Substitutions in an antibody Fv against a DEK-C domain-containing protein from Agaricomycetidae

Target (residues written without a prefix): MPMPVGGGGFDVGGGGPSDAELEGAVQDVLRNADLNTVTKREVRRTLEERFGMDLMSRKATINAVIDMVLLSQ

Starting Fv (heavy chain H: and light chain L:, each numbered sequentially): VH: QVQLVQSGAEVKKPGASVKLSCKASGFNSGIRAISWVRQAPGQGLEWMGEIISVLDRINYAQKFQGRVTITADTSTSTAYMELSSLRSEDTAVYYCARTKPIIVGDKISAYGQGFDSWGQGTLVTVSS VL: DIQMTQSPSSLSASVGDKVTITCHASQGISNYLAWYQQKPGKAPKPLIYAASNLQSGVPSRFSGGGSGADYTLTISSLQPEDFATYYCQQTYSLPWTFGQGTKVEIK

Computed backbone of the complex, before any changes:
Amino acid sequence: MPMPVGGGGFDVGGGGPSDAELEGAVQDVLRNADLNTVTKREVRRTLEERFGMDLMSRKATINAVIDMVLLSQ
Amino acid sequence: QVQLVQSGAEVKKPGASVKLSCKASGFNSGIRAISWVRQAPGQGLEWMGEIISVLDRINYAQKFQGRVTITADTSTSTAYMELSSLRSEDTAVYYCARTKPIIVGDKISAYGQGFDSWGQGTLVTVSS
Amino acid sequence: DIQMTQSPSSLSASVGDKVTITCHASQGISNYLAWYQQKPGKAPKPLIYAASNLQSGVPSRFSGGGSGADYTLTISSLQPEDFATYYCQQTYSLPWTFGQGTKVEIK
Repeated sequence: MPMPVGGGGFDVGGGGPSDAELEGAVQDVLRNADLNTVTKREVRRTLEERFGMDLMSRKATINAVIDMVLLSQ
Repeated sequence: QVQLVQSGAEVKKPGASVKLSCKASGFNSGIRAISWVRQAPGQGLEWMGEIISVLDRINYAQKFQGRVTITADTSTSTAYMELSSLRSEDTAVYYCARTKPIIVGDKISAYGQGFDSWGQGTLVTVSS
Repeated sequence: DIQMTQSPSSLSASVGDKVTITCHASQGISNYLAWYQQKPGKAPKPLIYAASNLQSGVPSRFSGGGSGADYTLTISSLQPEDFATYYCQQTYSLPWTFGQGTKVEIK
């Protein structure tokens, strides 16, 4: 749900989730996934359902976030 | 290489609890999935449970459900395992072990490399 | 739960012998199979992952094979330091389970 904009303008949800929002969402998706079979494509599709939008233009960013979550120290 | 250093040996009476620690040090290139595996004298290896702290994800073997609690403190890179209602059959060496994930193209395979690092083990003796 | 059964439970062999240990899973495990070596008083040492891949620093006399539900560990020419107990483990589905072990003794 977009947040209301003060001053009576359109309720604008912006251009999509920030990198930080993507990181948290990726962690949530992976928390419940089968970590031996899940694919990056499946993670992206689940994110699209969560945010209600096409994330094709963010594919490289989402893949980098998945790598960071799984491989970071 | 990651090194896993475990707390020292414990002697307990039946009905007590024990809490063991496993501190990770050194370079780490994968998911922080820490498992606890025990080995009774002269017996094989038995998986008890795991934690993946970055995901708030915990799994227990059904045999230990209700008696085992696995936690982690990311600020000290330490995992803990607490086993309650101890009985003589719980006498064993307790190991912590880590997994090393594989990502092949699009596929995630967090356990494709098995347990690639093991702690030195902690003997827990439960006797009257 | 996936049951892992090793064969044999123990064996006696001489230095230089070829040794083969088998591991049978109660269902297919898609090569999510690891092998460990354990000596008395020591933690298990990783040998093989993903059925056939040698862990770093493991001598080339060790090899892994098989697929589906049936896997093997082979030591092509047994050395004095290879007398130990060997375990297989599946990491295909929870709970992660081990074989009962195979003790390799000097003849």

Every structure and effect described here comes from computation, and none has been measured.

Round 1. Problem: What is the expected binding outcome of H:Gly112Leu relative to the starting design? Solution: It is likely improved. This CDR-H3 position only grazes the target's Asn36, whether it holds glycine or leucine. The new contacts appear elsewhere: H:Val54 meets Val69, H:Pro101 meets Leu70 and H:Ile103 meets Lys40. Leucine allows fewer backbone conformations than glycine, so it may help indirectly by steadying the loop. The substitution is carried forward.

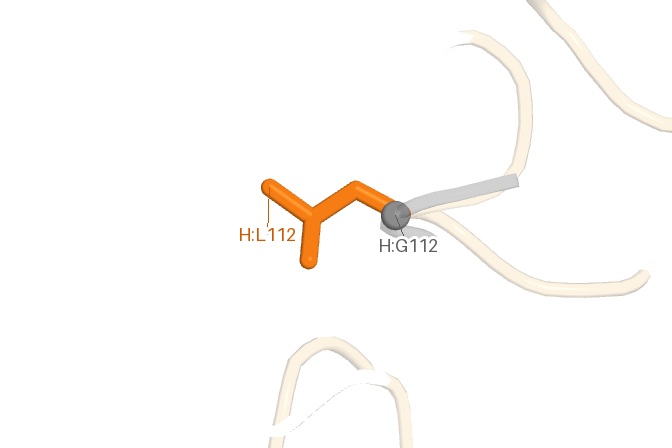
H:Gly112Leu, with no target residue near enough to draw; close-ups show the old side chain in gray, the new one in orange and target residues in blue. Here and below, any dashes link polar atoms that lie close in one sampled model; some don't hold up in repeat predictions, and the text doesn't count them.

Round 2. Problem: Does H:Lys107Arg improve predicted binding over the best design so far? Solution: No, it is roughly neutral. Lysine and arginine both rest against Thr37, in the target loop that CDR-H3 runs alongside. Both are long and positively charged, and the guanidinium group finds no additional partner. H:Lys107 stays.

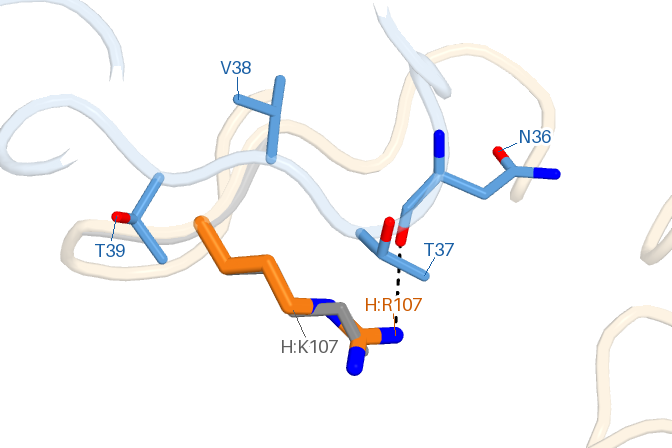
H:Lys107Arg beside Asn36, Thr37, Val38 and Thr39.

Round 3. Problem: Would H:Ile52Phe be a gain or a loss for predicted binding? Solution: A gain. Isoleucine at this CDR-H2 position hardly reaches Leu35, whereas phenylalanine lies against both Leu35 and Leu70. The larger ring plausibly fills a hydrophobic gap between the target's loop and helix. Elsewhere, H:Tyr111 gains contact with Leu35, H:Asn28 replaces H:Arg32 against Gln73, and H:Pro101 loosens from Leu70. H:Phe52 joins H:Leu112 in the best design so far.

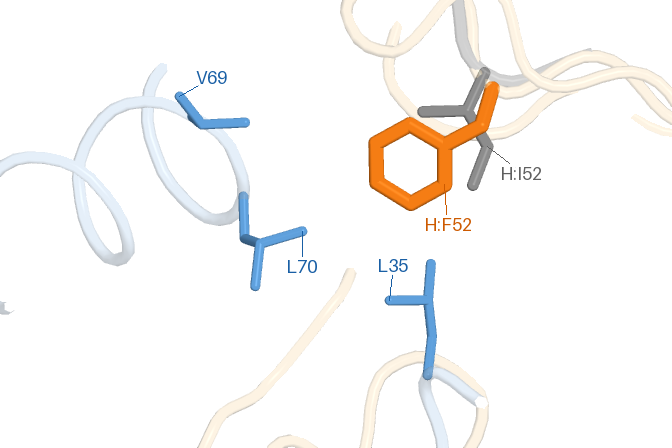
H:Ile52Phe with Leu35, Val69 and Leu70.

Round 4. Problem: Is H:Val54Glu + H:Ile108Pro + H:Ala110Trp predicted to disrupt association with the target? Solution: Yes, severely. The variant cannot be placed reliably on the target, so only the old contacts offer clues. H:Val54 touches Val69, a poor partner for a charged glutamate. H:Ile108 sits among Leu35, Val38 and Leu70 and pairs its backbone with Val38, a pairing that proline, lacking an amide hydrogen, could break. H:Ala110 lies against Leu35 and bonds through its backbone to Leu35 and Asn36, where tryptophan may not fit. Any of these could be responsible, and none is kept.

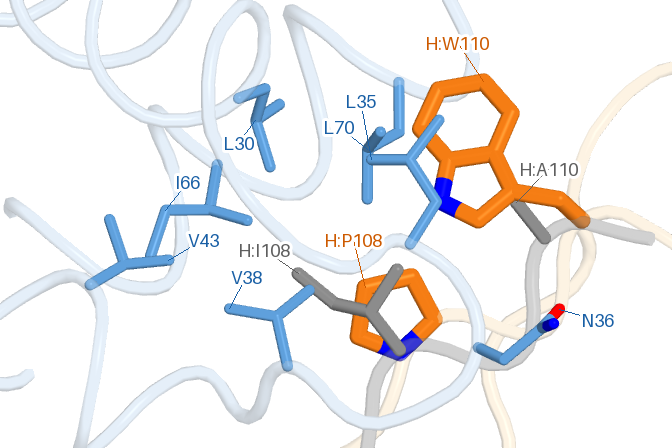
H:Ile108Pro and H:Ala110Trp with target residues including Leu35, Asn36, Val38 and Leu70.

Round 5. Problem: Does H:Arg32Leu + H:Ile108Phe + L:Tyr32Arg hurt predicted binding? Solution: Yes, it does. In CDR-H1, leucine cannot make the hydrogen bond from H:Arg32 to the Ser72 backbone. In CDR-L1, L:Tyr32 covers Asn36 and bonds to its backbone, while arginine only brushes it. H:Phe108 keeps the backbone pairing with Val38 and reaches Leu30, Thr39 and Ile66, but gives up Leu70. H:Phe52 also leaves Leu70, and H:Val54 leaves Val69. The blame cannot be divided among the substitutions, and all are dropped.

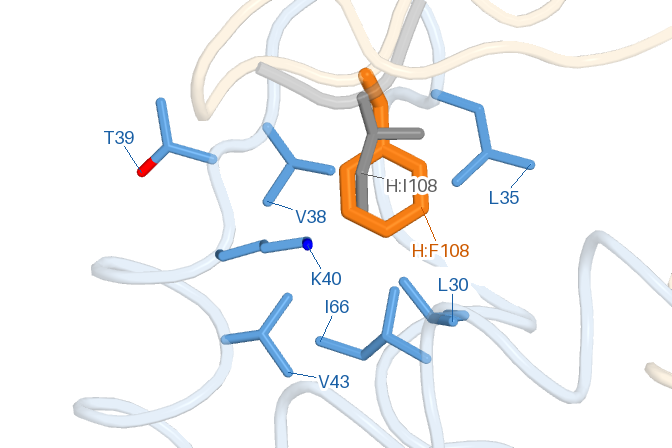
H:Ile108Phe among target residues including Leu30, Leu35, Val38, Thr39 and Ile66.

Round 6. Problem: How does H:Pro101Gly fare compared with the best design so far? Solution: It is predicted to fare worse. This CDR-H3 proline only skims Leu70 and Leu71, and glycine makes no lasting contact. The losses spread further, as H:Asn28 leaves Gln73, H:Arg32 loses its bond to Ser72 and H:Lys107 leaves Thr37. This suggests that the rigid proline holds the loop and its neighbours in position. It is retained.

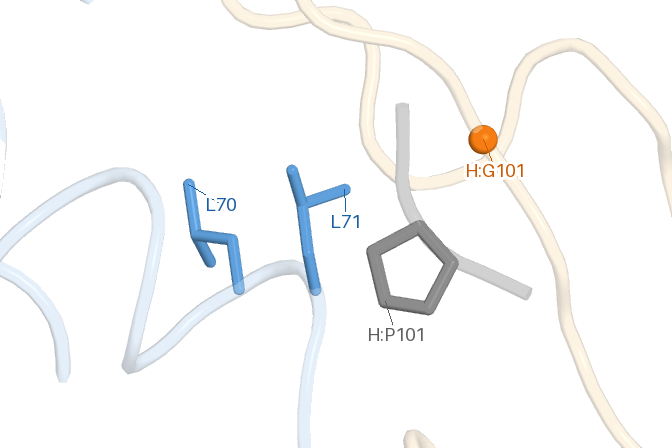
H:Pro101Gly near Leu70 and Leu71.

Round 7. Problem: What is the expected binding outcome of H:Ile31Phe relative to the best design so far? Solution: It is likely comparable. Although H:Ile31 touches Leu70 in the starting design, it has no stable target contact by this stage, and phenylalanine finds none either. Exchanging hydrophobic side chains that do not engage the target would be expected to matter little. The substitution is not adopted in this round.

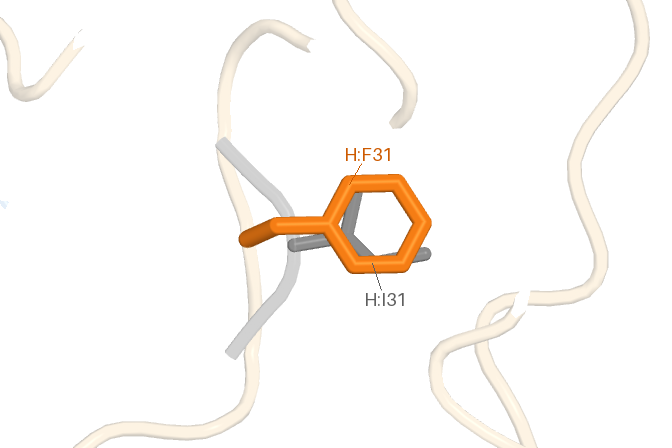
H:Ile31Phe, with no target residue close enough to be shown.

Round 8. Problem: Does H:Arg32His improve predicted binding? Solution: No, it makes little difference. Arginine hydrogen-bonds to the Ser72 backbone, while the shorter histidine leans against Gln73 instead. One modest contact at the end of the target chain seems to substitute for another. The best design so far is unchanged.

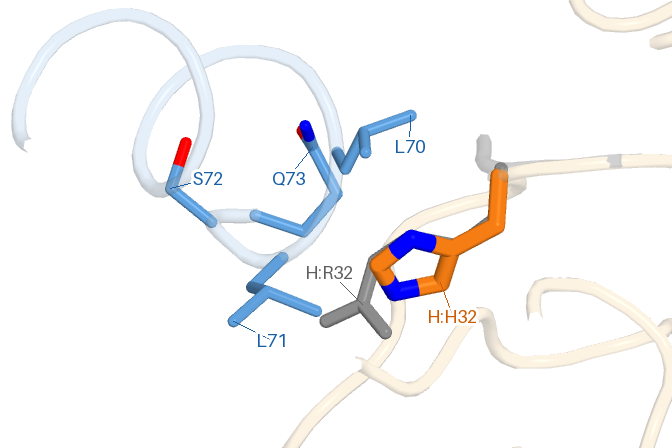
H:Arg32His beside Leu70, Leu71, Ser72 and Gln73.

Round 9. Problem: Would H:Ile103Trp be a gain or a loss for predicted binding? Solution: A loss. In CDR-H3, isoleucine nestles against Lys40, Leu70 and Leu71. Tryptophan retains these partners and adds Asp67, so the contacts alone do not explain the result. The bulky indole may fit awkwardly or shield the charged aspartate from water. Touching more of the target is not necessarily better, and H:Ile103 stays.

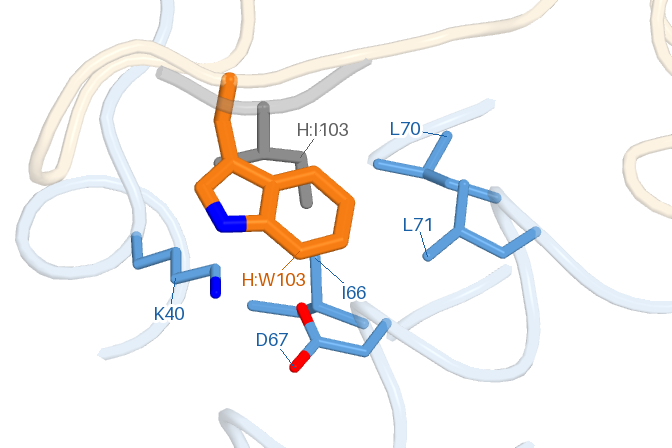
H:Ile103Trp with Lys40, Ile66, Asp67, Leu70 and Leu71.

Round 10. Problem: Is H:Ile31Phe + H:Arg32His + H:Ala33Pro predicted to disrupt association with the target? Solution: No, association is promoted. H:Phe31 now lies against Met68, Val69 and Ser72, a largely hydrophobic surface suited to its ring. H:His32 keeps the hydrogen bond that arginine makes to the Ser72 backbone. Position H:33 has no steady contact as alanine or proline. H:Asn28 and H:Lys100 gain hydrogen bonds to Gln73, and H:Asp56 takes over from H:Leu55 in bonding to Arg31, although H:Val54 leaves Val69 and H:Tyr111 leaves Leu35. The substitutions at H:31 and H:32 are each neutral alone, so proline may shape CDR-H1 to present them to the target. It is never tested alone, however, and the credit belongs to the combination, which is carried forward whole.

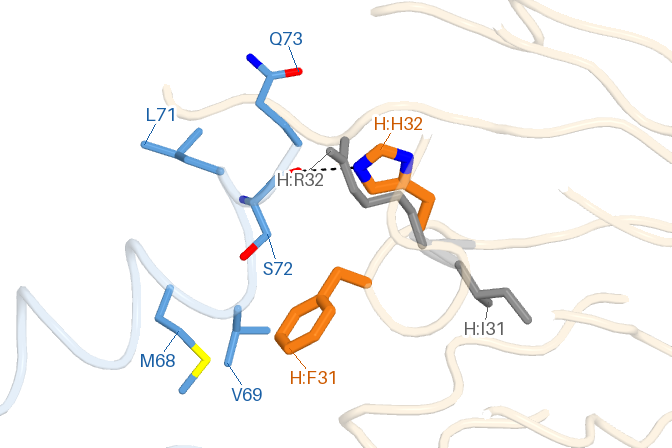
H:Ile31Phe and H:Arg32His with Met68, Val69, Leu71, Ser72 and Gln73.

Round 11. Problem: Does H:Phe31Asp + H:Arg57Ser + H:Asp106Leu hurt predicted binding? Solution: Yes, greatly, and no dependable bound arrangement emerges. Aspartate puts a charge where H:Phe31 meets Met68 and Val69. In CDR-H2, H:Arg57 touches Leu35 and hydrogen-bonds to the backbone of Leu30, Arg31 and Ala33 at a helix end, a reach that serine probably cannot match. In CDR-H3, H:Asp106 pairs with the Lys40 backbone and bonds to that of Arg41, but a leucine side chain cannot hydrogen-bond. Each is a plausible cause, and the set is discarded.

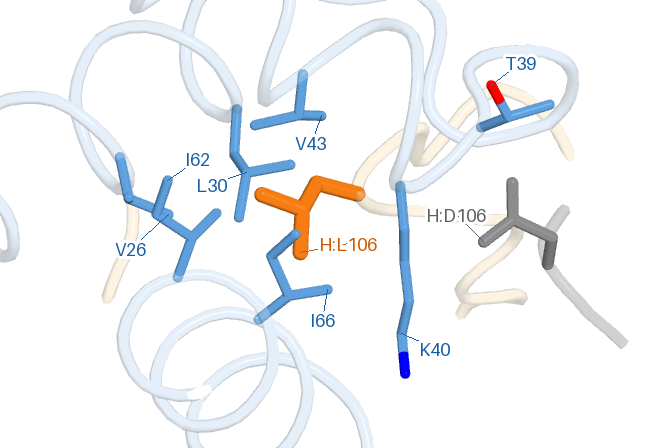
H:Asp106Leu, with the variant laid onto the earlier design's pose, near target residues including Leu30, Thr39, Lys40, Val43 and Ile66.

Round 12. Problem: How does H:Ala110Met fare compared with the best design so far? Solution: It is predicted to fare far worse. Methionine preserves alanine's contact and backbone pairing with Leu35, but the backbone bond to Asn36 disappears. Farther away, H:His32 loses its bond to Ser72 and H:Lys100 its bond to Gln73, while the bond to Arg31 shifts back from H:Asp56 to H:Leu55. CDR-H3 apparently runs so close to the target here that a longer side chain shifts the whole fit. That would also agree with round 4, where tryptophan occupies this position. H:Ala110 stays.

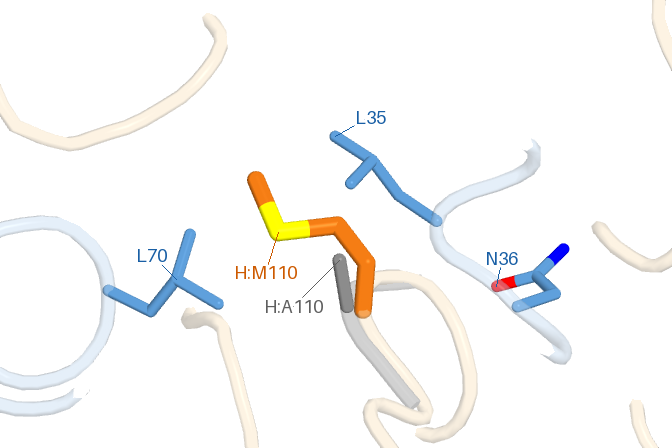
H:Ala110Met next to Leu35, Asn36 and Leu70.

Round 13. Problem: What is the expected binding outcome of H:Ile103Tyr + H:Asp106Ile + L:Tyr92Thr relative to the best design so far? Solution: It is likely much impaired. H:Tyr103 keeps isoleucine's partners and adds contacts and hydrogen bonds with Ile66 and Asp67, while H:Ile108 loses touch with Ile66. H:Ile106 retains the backbone pairing with Lys40 and touches Thr39, but loses aspartate's bond to the Arg41 backbone. In CDR-L3, L:Thr92 bonds to Asn36 through its backbone just as tyrosine does. Crowding at H:103 or the missing carboxylate at H:106 could account for the decline, but neither is isolated here. Nothing is carried forward.

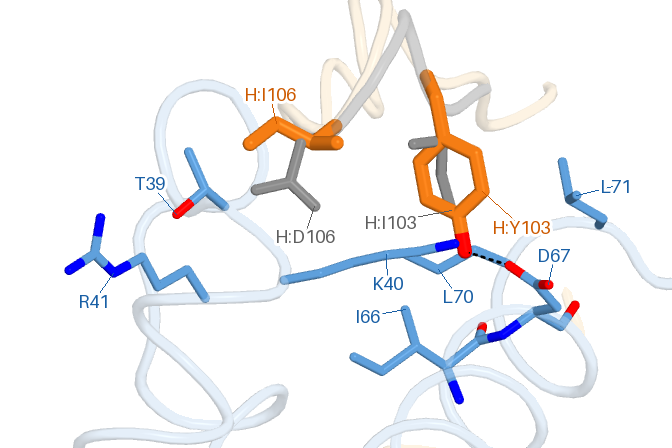
H:Ile103Tyr and H:Asp106Ile with target residues including Thr39, Lys40, Arg41, Ile66 and Asp67.

Round 14. Problem: Does H:Ile103Leu + H:Asp106Leu + H:Ala110Asn improve predicted binding? Solution: No, it makes it much worse. H:Leu103 keeps Leu71 but lets go of Lys40 and Leu70. H:Leu106 loses aspartate's hydrogen bonds to Lys40 and Arg41 and only skirts the target. H:Asn110 retains alanine's contacts and adds a bond to the Leu35 backbone, though it too enlarges a position that appears cramped. CDR-H1 also loses bonds to Ser72 and Gln73. The individual effects cannot be separated, and the best design so far stands.

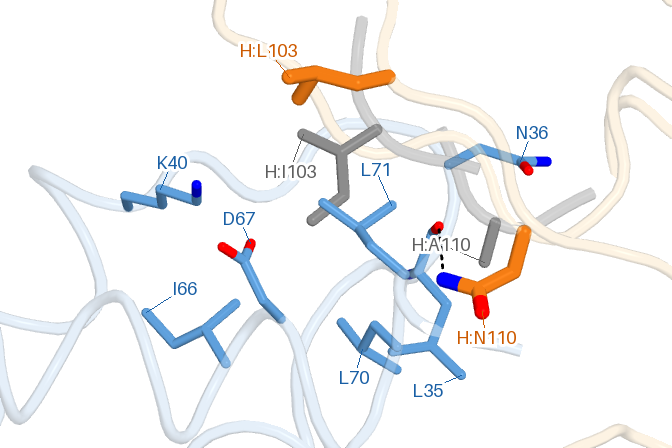
H:Ile103Leu and H:Ala110Asn with target residues including Leu35, Asn36, Lys40, Leu70 and Leu71.

Round 15. Problem: Would L:Trp96Phe be a gain or a loss for predicted binding? Solution: Neither one. This CDR-L3 tryptophan makes only glancing contact with Asn36, and the smaller phenylalanine makes none that persists. The position seems peripheral enough to accept either aromatic ring. L:Trp96 is kept.

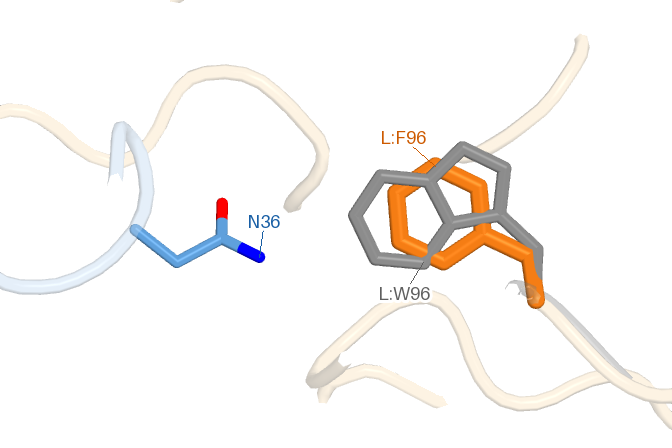
L:Trp96Phe near Asn36.

Round 16. Problem: Is H:Leu55Ala + H:Arg57Gly + H:Ser109Gly predicted to disrupt association with the target? Solution: Yes, strongly. In CDR-H2, H:Leu55 rests against Gln27, Leu30 and Val69, whereas alanine merely grazes Arg31. Glycine at H:57 gives up all of arginine's contacts, including the backbone-directed bonds to Leu30, Arg31 and Ala33. Position H:109 stays at the fringe of Leu35 and Asn36 with either residue. H:Phe31 also slips off Met68 and Val69. Stripping the CDR-H2 side chains is the likeliest cause, though a more flexible CDR-H3 could contribute. The substitutions are rejected.

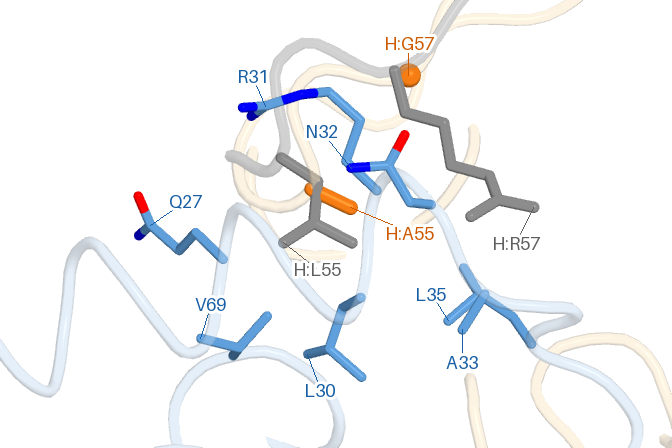
H:Leu55Ala and H:Arg57Gly with target residues including Gln27, Leu30, Arg31, Ala33 and Val69.

The best design overall comes from round 10 and carries H:Ile31Phe + H:Arg32His + H:Ala33Pro + H:Ile52Phe + H:Gly112Leu. It is predicted to bind far better than the starting design, and its interface is modelled with confidence.

Final sequence: VH: QVQLVQSGAEVKKPGASVKLSCKASGFNSGFHPISWVRQAPGQGLEWMGEIFSVLDRINYAQKFQGRVTITADTSTSTAYMELSSLRSEDTAVYYCARTKPIIVGDKISAYLQGFDSWGQGTLVTVSS VL: DIQMTQSPSSLSASVGDKVTITCHASQGISNYLAWYQQKPGKAPKPLIYAASNLQSGVPSRFSGGGSGADYTLTISSLQPEDFATYYCQQTYSLPWTFGQGTKVEIK

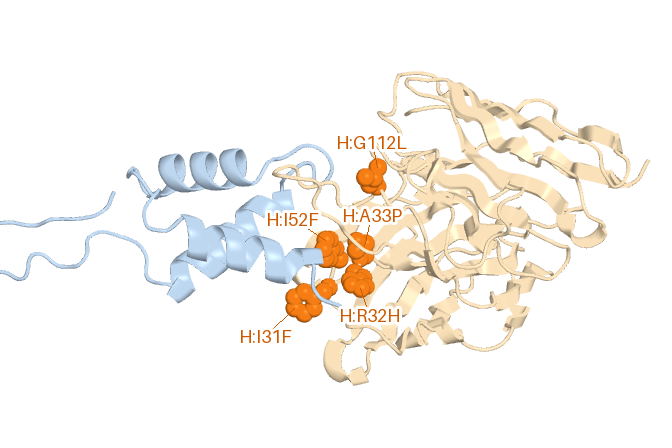
The whole final complex, with the target in pale blue, the binder in pale orange and side chains that differ from the start as orange spheres.

Against this target, the predictions favor a CDR-H3 that follows the stretch from Leu35 to Lys40 closely, pairing backbone to backbone through H:Ala110, H:Ile108 and H:Asp106. They favor a small side chain at H:110 and a compact hydrophobic one at H:103. Isoleucine at H:108, aspartate at H:106 and arginine at H:57 also look worth keeping, although they are only ever replaced in combinations. H:Tyr111, L:Tyr32, L:Thr91 and L:Tyr92 hold Asn36, largely through hydrogen bonds involving the backbone.

Aromatic bulk is favored where hydrophobic surface is available, with H:Phe52 against Leu35 and Leu70 and, in the altered CDR-H1, H:Phe31 against Met68 and Val69. H:Leu55 covers Leu30 and Val69, while polar H:Asn28, H:His32 and H:Lys100 engage Ser72 and Gln73. H:Pro101, H:Leu112 and possibly H:Pro33 seem to help by shaping the loops. The predictions argue against enlarging H:110, tryptophan at H:103 and glycine at H:101, and, less certainly, against shortening H:55 and H:57, making H:106 hydrophobic or placing charges against the hydrophobic patch.